Q: The target is a cation transporter dimerization domain-containing protein from Bacillaceae: YKDIIFANEGVKGLKDIRRRNYGNNEVIDVVILVDANLEITEAHDVASVVEKKMVEEQGVYEVHVHVEPKEA

The starting antibody Fv, numbered sequentially along each chain, is: VH: QVQLQQSGADLVRPGASVKLSCTASGFSISDNYLHWVKQRPEQGLEWIGRIFPRSGSTKYAPKFQDKATLTADTSSNTAYLQLSSLTSEDTAVYYCGRVNQSASWGQGTTLTVSS VL: DIVMTQSQKLMSTSVGDRVSITCKASQIVNDLLAWYQQKPGQSPKPLIYLASRRQTGVPDRFTGSGSGTDFTLTINNVQSDDLADYFCLQSYYSYYTFGAGTKLELK

Computed backbone of the complex, before any changes:
């Protein structure tokens, strides 16, 4: 997963990644670190791009990307 | 198939402004950070700044905050670098590009500021 | 401001040698470090991203190593085609920073 997550340049770190199963469906939760100075809409767009790419390339049911600021 | 095509060489007078362009093909600029880099003759690479075209968000190196303005037009898939109050110190090749896994760089635009 | 220091400005070598080019960050950049090759009159060519991952089409005789602050680009079995300038770039902070470059020349 690291290559896919870090392919988005806005991702500056990976804090956590968790896999959960709900029946036959796999849900992945990811906590990414972004620059603390990003505008909130840009941070949301980074998360959306990561979610889209993980679903498309890994074929999992659902990915939730949570965004936190990296420490300066 | 990925390409960044930059505008042609330009010769300008001191004090003028210039706008350099960088058009992408093979990918959409909307979801990519686009970077601009300056290289004076026989010198190293200087990072000018970057734009995230979807939001229009920009960051500049402190040296370029009053010199450079980055813009983008997602409908034409083109990023722009505007340089103001030109001096001989602005004579350089300017590159646009992407960093990290998808790294790709344009061919460069030679800007000459003649006194 | 973060400074990227390439301590060797010029390195002379011979075909077949192994060369190590270093880059030191003044602050931690984790593994968000890239290496570029630039030949005279050409655009920078990406070689390495994420400290150690080769870009597509880059020969495996180019290897990147290190994390945190200390990074190395190693060229094994140097070829005459490897005559170029080599730059590191950090992409961890809001302002990206290049190293000043290391020129590799052949004897």
């Amino acid at each position: 997963y690291k290559d896919i997550i870090f392919a988005n340049e806005g991702v500056k770190g990976l804090k956590d990644i968790r896999r959960r199963n709900y029946g036959n469906n796999e849900v992945i939760d990811v906590v990414i670190l972004v620059d603390a100075n990003l505008e909130i809409t840009e941070a949301h767009d980074v998360a959306s791009v990561v979610e889209k790419k993980m679903v498309e390339e890994q074929g999992v049911y659902e990915v939730h990307v949570h965004v936190e600021p990296k420490e300066a | 198939q990925v390409q960044l095509q930059q505008s042609g060489a330009d010769l300008v007078r001191p004090g003028a402004s210039v706008k350099l362009s960088c058009t992408a093909s093979g990918f959409s600029i909307s979801d990519n950070y686009l970077h601009w880099v300056k290289q004076r003759p026989e010198q190293g690479l200087e990072w000018i700044g970057r734009i995230f075209p979807r939001s229009g968000s920009t960051k500049y190196a402190p040296k370029f905050q009053d010199k450079a303005t980055l813009t983008a037009d997602t409908s034409s898939n083109t990023a722009y670098l505007q340089l103001s109050s030109l001096t001989s110190e602005d004579t350089a090749v300017y590159y646009c590009g992407r960093v990290n896994q998808s790294a790709s760089w344009g061919q460069g635009t030679t800007l000459t500021v003649s006194s | 401001d973060i400074v990227m220091t390439q301590s060797q400005k010029l390195m002379s070598t011979s075909v077949g040698d192994r060369v190590s080019i270093t880059c030191k960050a003044s602050q931690i950049v984790n593994d968000l470090l890239a290496w570029y090759q630039q030949k005279p009159g050409q655009s920078p060519k990406p070689l390495i991203y994420l400290a150690s991952r080769r870009q597509t089409g880059v020969p495996d005789r180019f290897t990147g190593s290190g994390s945190g602050t200390d990074f190395t680009l190693t060229i094994n079995n140097v070829q005459s085609d490897d005559l170029a300038d080599y730059f590191c770039l950090q992409s961890y902070y809001s302002y990206y920073t290049f190293g000043a470059g290391t020129k590799l020349e052949l004897k």

A: Every structure and binding outcome here is computed, and none is measured.

Q: Is the variant with VH Q101M and VL Y96S worth synthesizing for tighter binding?

A: No, it is predicted to bind far worse. VH Gln101 only grazes target Asp3 and Ala7, while VL Tyr96 hydrogen-bonds to target Glu9 and Lys12. The variant cannot be placed reliably on the target, so its contacts are unknown and neither replacement can be singled out.

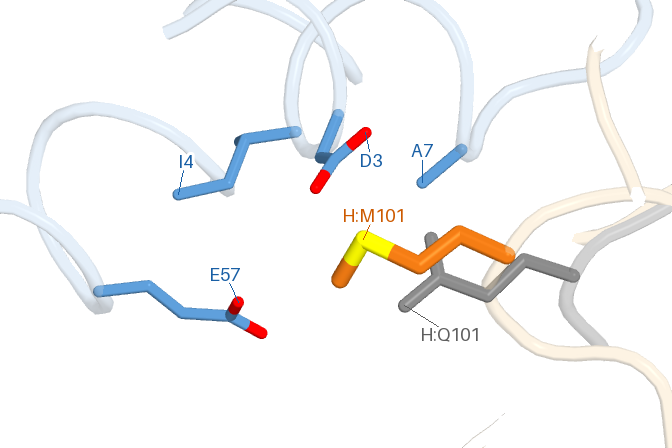
VH Q101M is shown with the old side chain gray, the new one orange, and target Asp3, Ile4, Ala7 and Glu57 blue. In every panel, a dashed line is a polar contact in that particular model; the discussion ignores those that don't recur across predictions.

Q: Will VL Y93E with VL Y96R let the binder engage more strongly?

A: No, less strongly, by prediction. VL Tyr93 lightly brushes target Asp35, Lys70 and Ala72, and VL Tyr96 is again removed. Arginine might be unwelcome near target Lys12, but the new binding geometry is too uncertain to tell.

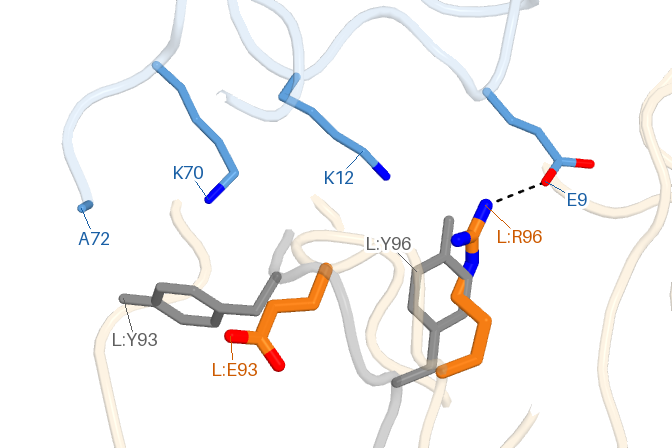
VL Y93E and Y96R are shown with target Glu9, Lys12, Lys70 and Ala72.

Q: After VH R50Q and VH S57R, does the binder attach better?

A: No, about as before in the model. VH position 50 loses its salt bridge to target Glu42. VH Arg57 replaces serine's hydrogen bond to that residue with salt bridges to target Glu39 and Glu42 and a hydrogen bond to target Thr41. The relocated positive charge may compensate, though some neighboring packing is lost.

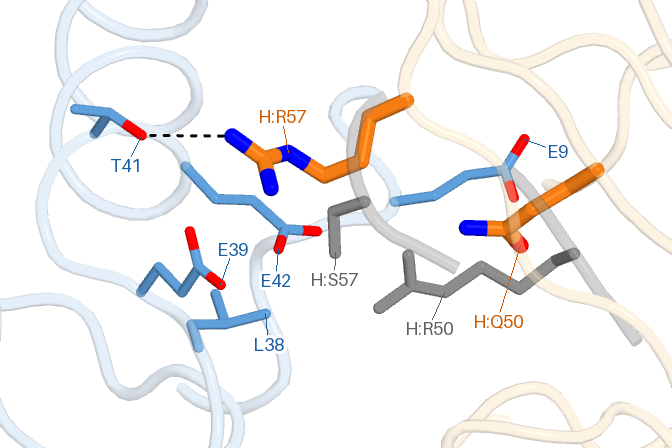
VH R50Q and S57R are shown with target Glu9, Glu39, Thr41 and Glu42.

Q: Does the VL Y96L variant lose affinity?

A: No, predicted affinity is preserved. Leucine gives up tyrosine's hydrogen bonds to target Glu9 and Lys12 and hardly reaches that glutamate, so those bonds appear dispensable. The earlier losses may reflect serine and arginine suiting this site poorly, or the replacements that accompany them.

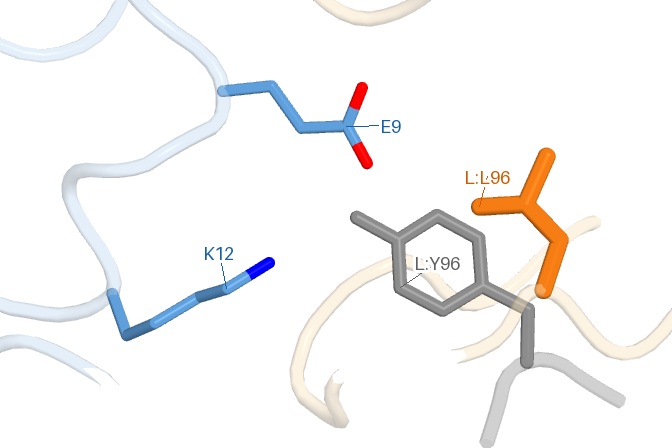
VL Y96L is shown with target Glu9 and Lys12.

Q: True or false: relative to the working design, VH R50G with VL Y96N would favor binding.

A: False; the pair is expected to disfavor it. The VH Arg50 salt bridge to target Glu42 goes, along with the VL Tyr96 contacts, and no dependable arrangement of the complex emerges. The lack of a substitute positive charge may contribute.

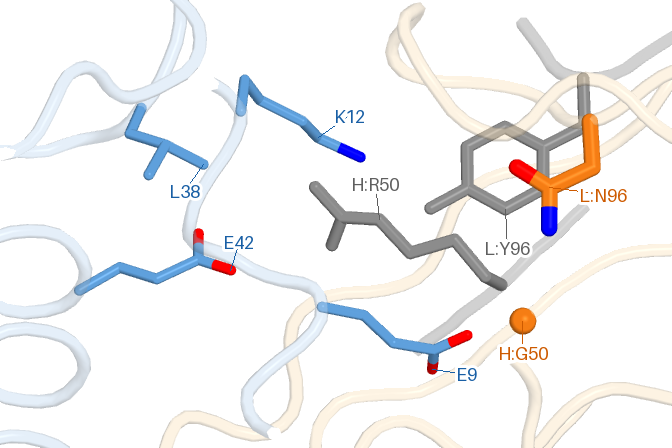
VH R50G and VL Y96N are shown with target Glu9, Lys12, Leu38 and Glu42.

Q: Is VH S57N worth making if I want tighter binding?

A: Probably not; predicted binding looks unchanged. Asparagine keeps serine's hydrogen bond to target Glu42 and also rests against it, but VH Phe52 and Arg54 lose packing on target Glu42 and Asp45, respectively. The trade seems even, and the starting Fv remains the working design.

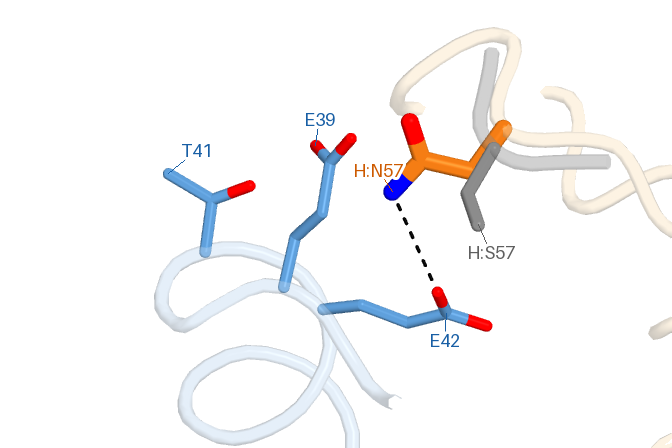
VH S57N is shown with target Glu39, Thr41 and Glu42.

Q: Will VH Y33V with VL S94R strengthen engagement?

A: No, modelled engagement is far weaker. VH Tyr33 lies against target Glu9, Gly10 and Glu42 and hydrogen-bonds to the last, while VL Ser94 hydrogen-bonds to target Asp35. Valine lacks tyrosine's reach and hydroxyl, a plausible cost, but there is no trustworthy pose and the replacements are not separated.

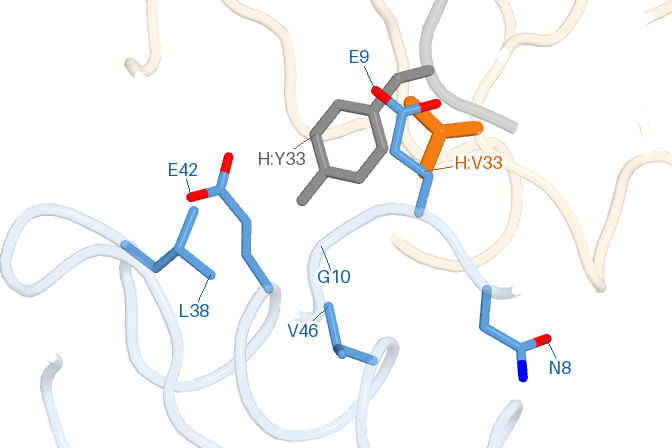
VH Y33V is shown with target Glu9, Gly10 and Glu42.

Q: Does the binder attach better after VH S57A and VH S102Y?

A: Yes, it is predicted to attach better, and this becomes the working design. VH Ser102 has no stable contact, whereas tyrosine reaches target Ala7 and hydrogen-bonds to target Glu57. VH Ala57 trades a hydrogen bond for packing on target Glu42, and VH Asn100 gains a hydrogen bond to the backbone of target Phe6. The added reach may help, though the gain belongs to the pair.

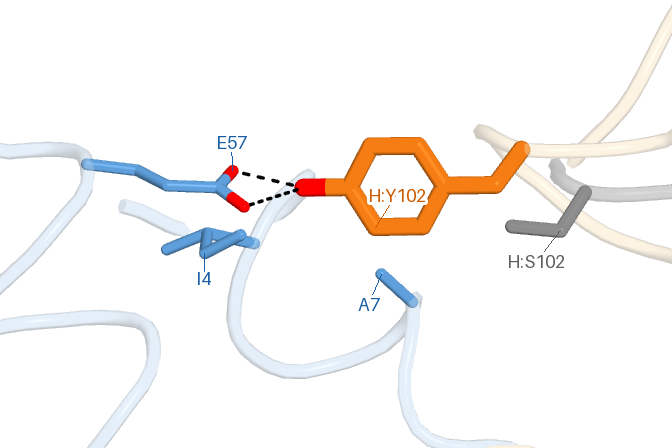
VH S102Y is shown with target Ile4, Ala7 and Glu57.

Q: Does the variant with VH Y33M and VH F52V lose affinity?

A: Yes, computed affinity falls. VH Met33 still touches target Glu9 but loses tyrosine's contact with target Gly10 and hydrogen bond to target Glu42. VH Phe52 covers target Glu42, Asp45 and Val46, while valine makes no lasting contact. This helix face seems to suit the broad aromatic rings.

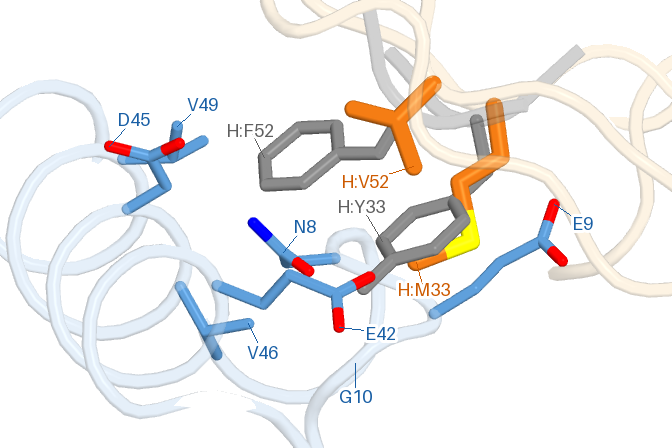
VH Y33M and F52V are shown with target Glu9, Gly10, Glu42, Asp45 and Val46.

Q: True or false: VH S55Y with VH A57G would favor binding.

A: False; the prediction is weaker binding. VH Tyr55 keeps serine's contact with target Glu42 and adds target Thr41, but VH Gly57 gives up most of alanine's contact with that glutamate. VH Val99 also stops packing against target Glu9. Lost packing or a more flexible loop could be responsible.

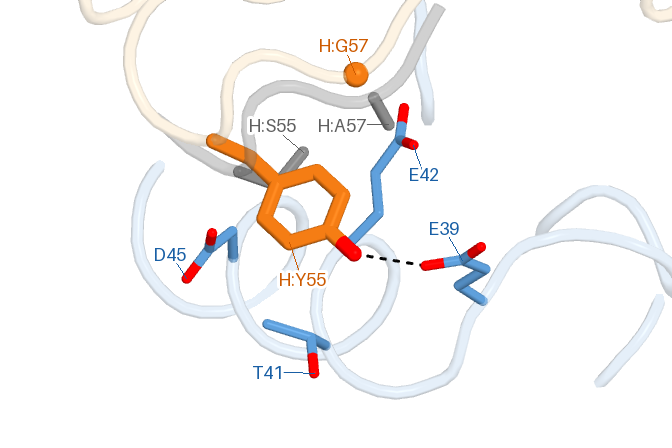
VH S55Y and A57G are shown with target Glu39, Thr41, Glu42 and Asp45.

Q: For tighter binding, is VH Q101K with VL S94D worth synthesizing?

A: Yes, likely so: predicted binding improves, and both join the working design. VH Gln101 rests against target Asp3; lysine adds a salt bridge there and packs against target Ala7. VL Asp94 loses serine's hydrogen bond to target Asp35 and sits against it, like charge beside like. VH Tyr33 also gains contact with target Asn8 and Val46. The new attraction and packing may outweigh the repulsion, but neither replacement is tested alone.

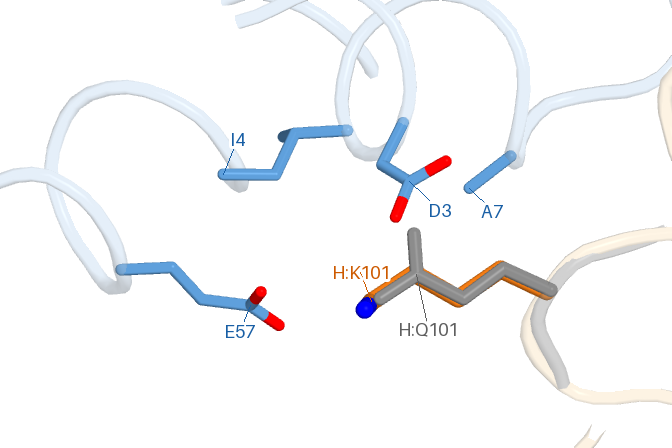
VH Q101K is shown with target Asp3, Ile4, Ala7 and Glu57.

Q: Will VH Y33W let the binder engage more strongly?

A: No, far less strongly in the model. Tryptophan stays against target Glu9 and Gly10 but loses tyrosine's hydrogen bond to target Glu42 and its contacts with target Asn8 and Val46. VH Phe52 and Arg54 lose some packing too. An aromatic ring alone seems insufficient; tyrosine's shape and hydroxyl probably matter.

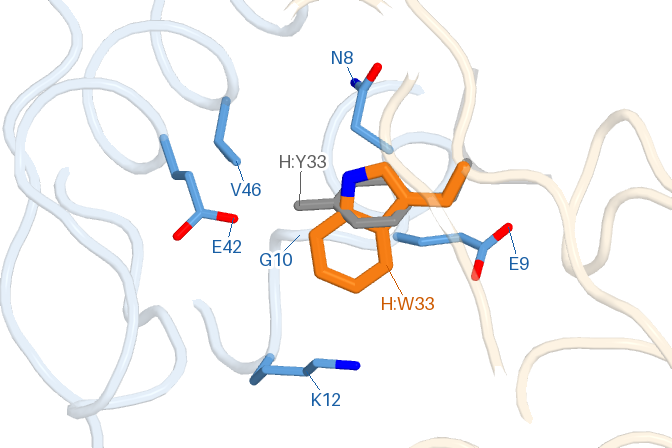
VH Y33W is shown with target Asn8, Glu9, Gly10, Glu42 and Val46.

Q: After VH V99R and VL S91Q, is attachment better than before?

A: No, it is predicted to be much poorer. Both positions keep their backbone hydrogen bonds, to target Glu9 and Lys12 respectively, and VH Arg99 even adds a salt bridge to that glutamate. However, VH Phe52 slips off target Val46, and VH Ser55 off target Glu42. The larger side chains may disturb the overall fit.

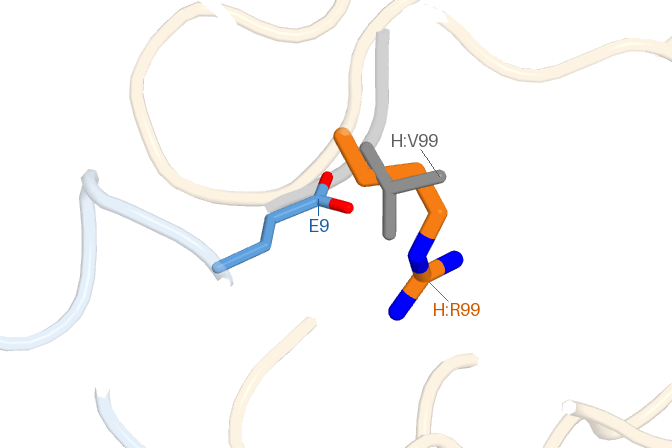
VH V99R is shown with target Glu9.

Q: Does VH Y33T with VH R50T cost affinity?

A: Yes, the predicted loss is large. The pair removes the broad packing of VH Tyr33, its hydrogen bond to target Glu42, and the VH Arg50 salt bridge to the same residue. Threonines are probably too short to substitute, although the variant's placement is unresolved.

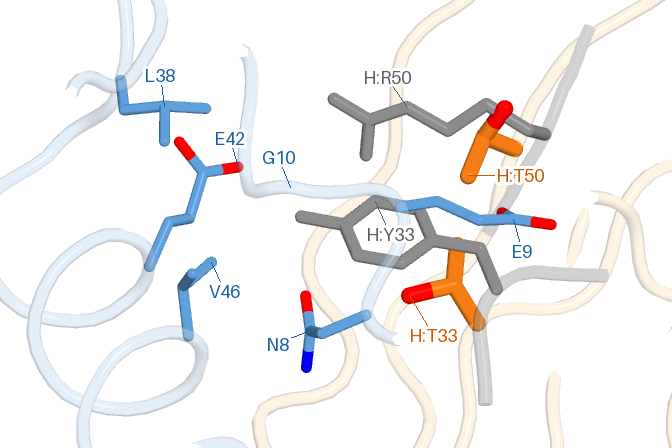
VH Y33T and R50T are shown with target Asn8, Glu9, Gly10, Glu42 and Val46.

Q: True or false: VH Y102K would favor binding over the working design.

A: False; it is expected to disfavor binding greatly. Tyrosine's packing on target Ala7 and hydrogen bond to target Glu57 disappear, and lysine finds no steady partner despite that acidic neighbor. VH Tyr33 and Phe52 also lose packing, suggesting that VH Tyr102 helps seat the wider interface.

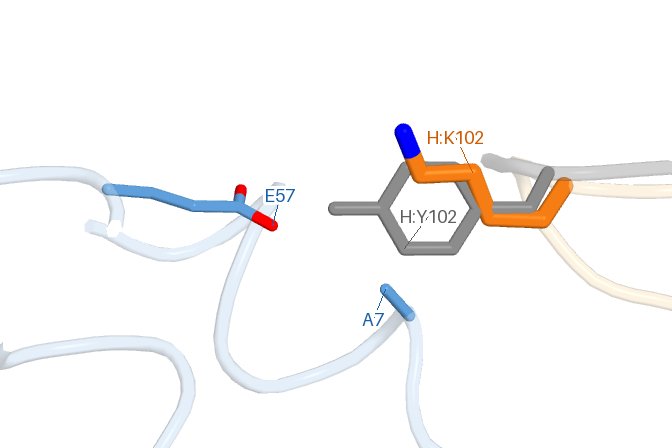
VH Y102K is shown with target Ala7 and Glu57.

Q: Is the VH S55R variant worth synthesizing to tighten binding?

A: No, it is predicted to bind worse. Serine fits against target Glu42 and Asp45; arginine forms a salt bridge with the aspartate but leaves the glutamate. VH Tyr33 also loses target Asn8 and Val46, so the charge pair may come at the expense of fit.

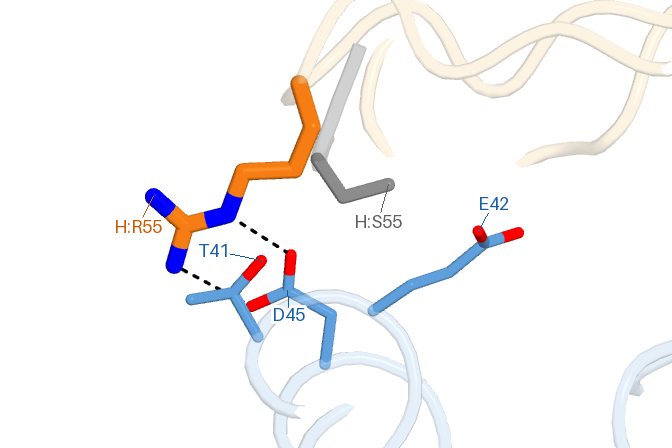
VH S55R is shown with target Thr41, Glu42 and Asp45.

Q: Will VH V99T make the binder engage more strongly?

A: Yes, more strongly by prediction, and it enters the working design. Threonine keeps valine's packing and backbone hydrogen bond with target Glu9 and adds a side-chain hydrogen bond to it. Its similar size probably supplies a donor without crowding. Elsewhere, VL Tyr92 gains a hydrogen bond to the backbone of target Glu71, while VL Tyr96 loses packing on target Glu9.

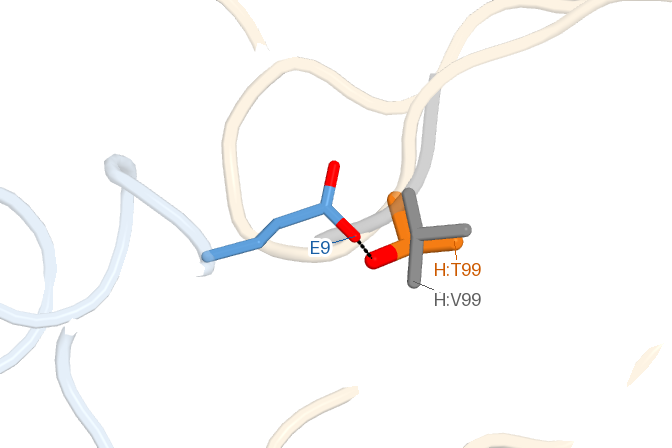
VH V99T is shown with target Glu9.

Q: Does the binder attach better after VH F52Y?

A: No, modelled attachment is far worse. Phenylalanine lies against target Asp45 and Val46, whereas tyrosine lies against target Glu42 and Asp45. VH Arg54 also loses target Val49, and VH Tyr33 loses target Asn8. The hydroxyl may draw the ring away from nonpolar surface, but other contacts are gained, so the size of the loss is not fully explained.

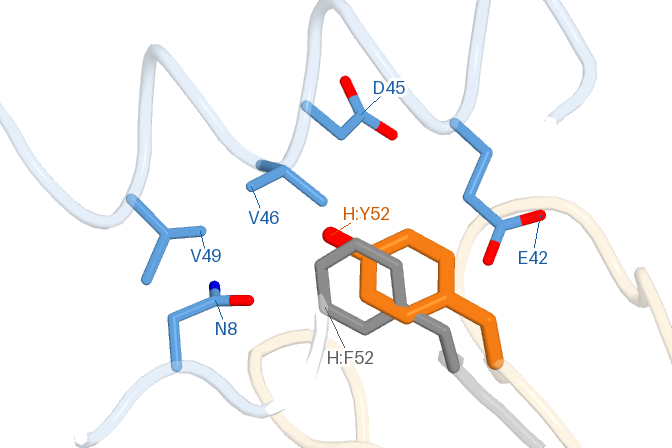
VH F52Y is shown with target Asn8, Glu42, Asp45, Val46 and Val49.

Q: Which design is best overall?

A: The one carrying VH S57A, V99T, Q101K and S102Y with VL S94D. It is predicted to bind far better than the start, with a confidently modelled interface.

Its sequence is: VH: QVQLQQSGADLVRPGASVKLSCTASGFSISDNYLHWVKQRPEQGLEWIGRIFPRSGATKYAPKFQDKATLTADTSSNTAYLQLSSLTSEDTAVYYCGRTNKYASWGQGTTLTVSS VL: DIVMTQSQKLMSTSVGDRVSITCKASQIVNDLLAWYQQKPGQSPKPLIYLASRRQTGVPDRFTGSGSGTDFTLTINNVQSDDLADYFCLQSYYDYYTFGAGTKLELK

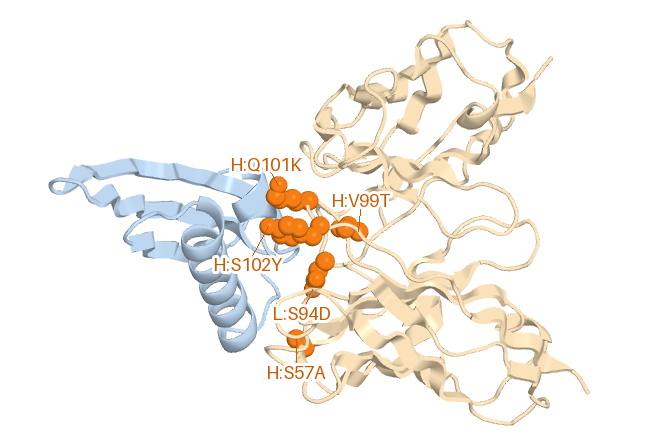
The whole final complex is shown with the target pale blue, the binder pale orange, and side chains that differ from the start as orange spheres.

Q: What does this target want from a binder?

A: The predictions favor well-fitted hydrogen-bond donors and positive charge around its acidic residues. Target Glu9 is met by VH His35 and Thr99, and target Glu42 by VH Tyr33 and Arg50, though an arginine at VH 57 may stand in for the latter. They also favor particular rings: tyrosine at VH 33, phenylalanine at VH 52 against target Asp45 and Val46, and tyrosine at VH 102 against target Ala7 and Glu57.

Serine at VH 55 and alanine at VH 57 suit the helix around target Glu42, and lysine at VH 101 sits by target Asp3, although its salt bridge comes and goes. VH Ala57, VH Lys101 and VL Asp94 are supported only as members of pairs. VL 96 tolerates leucine.

The predictions argue against replacing those VH rings, even with close relatives at 33 and 52, and against bulk at VH 55 and possibly VH 99. They do not reward a new salt bridge when the surrounding fit suffers for it.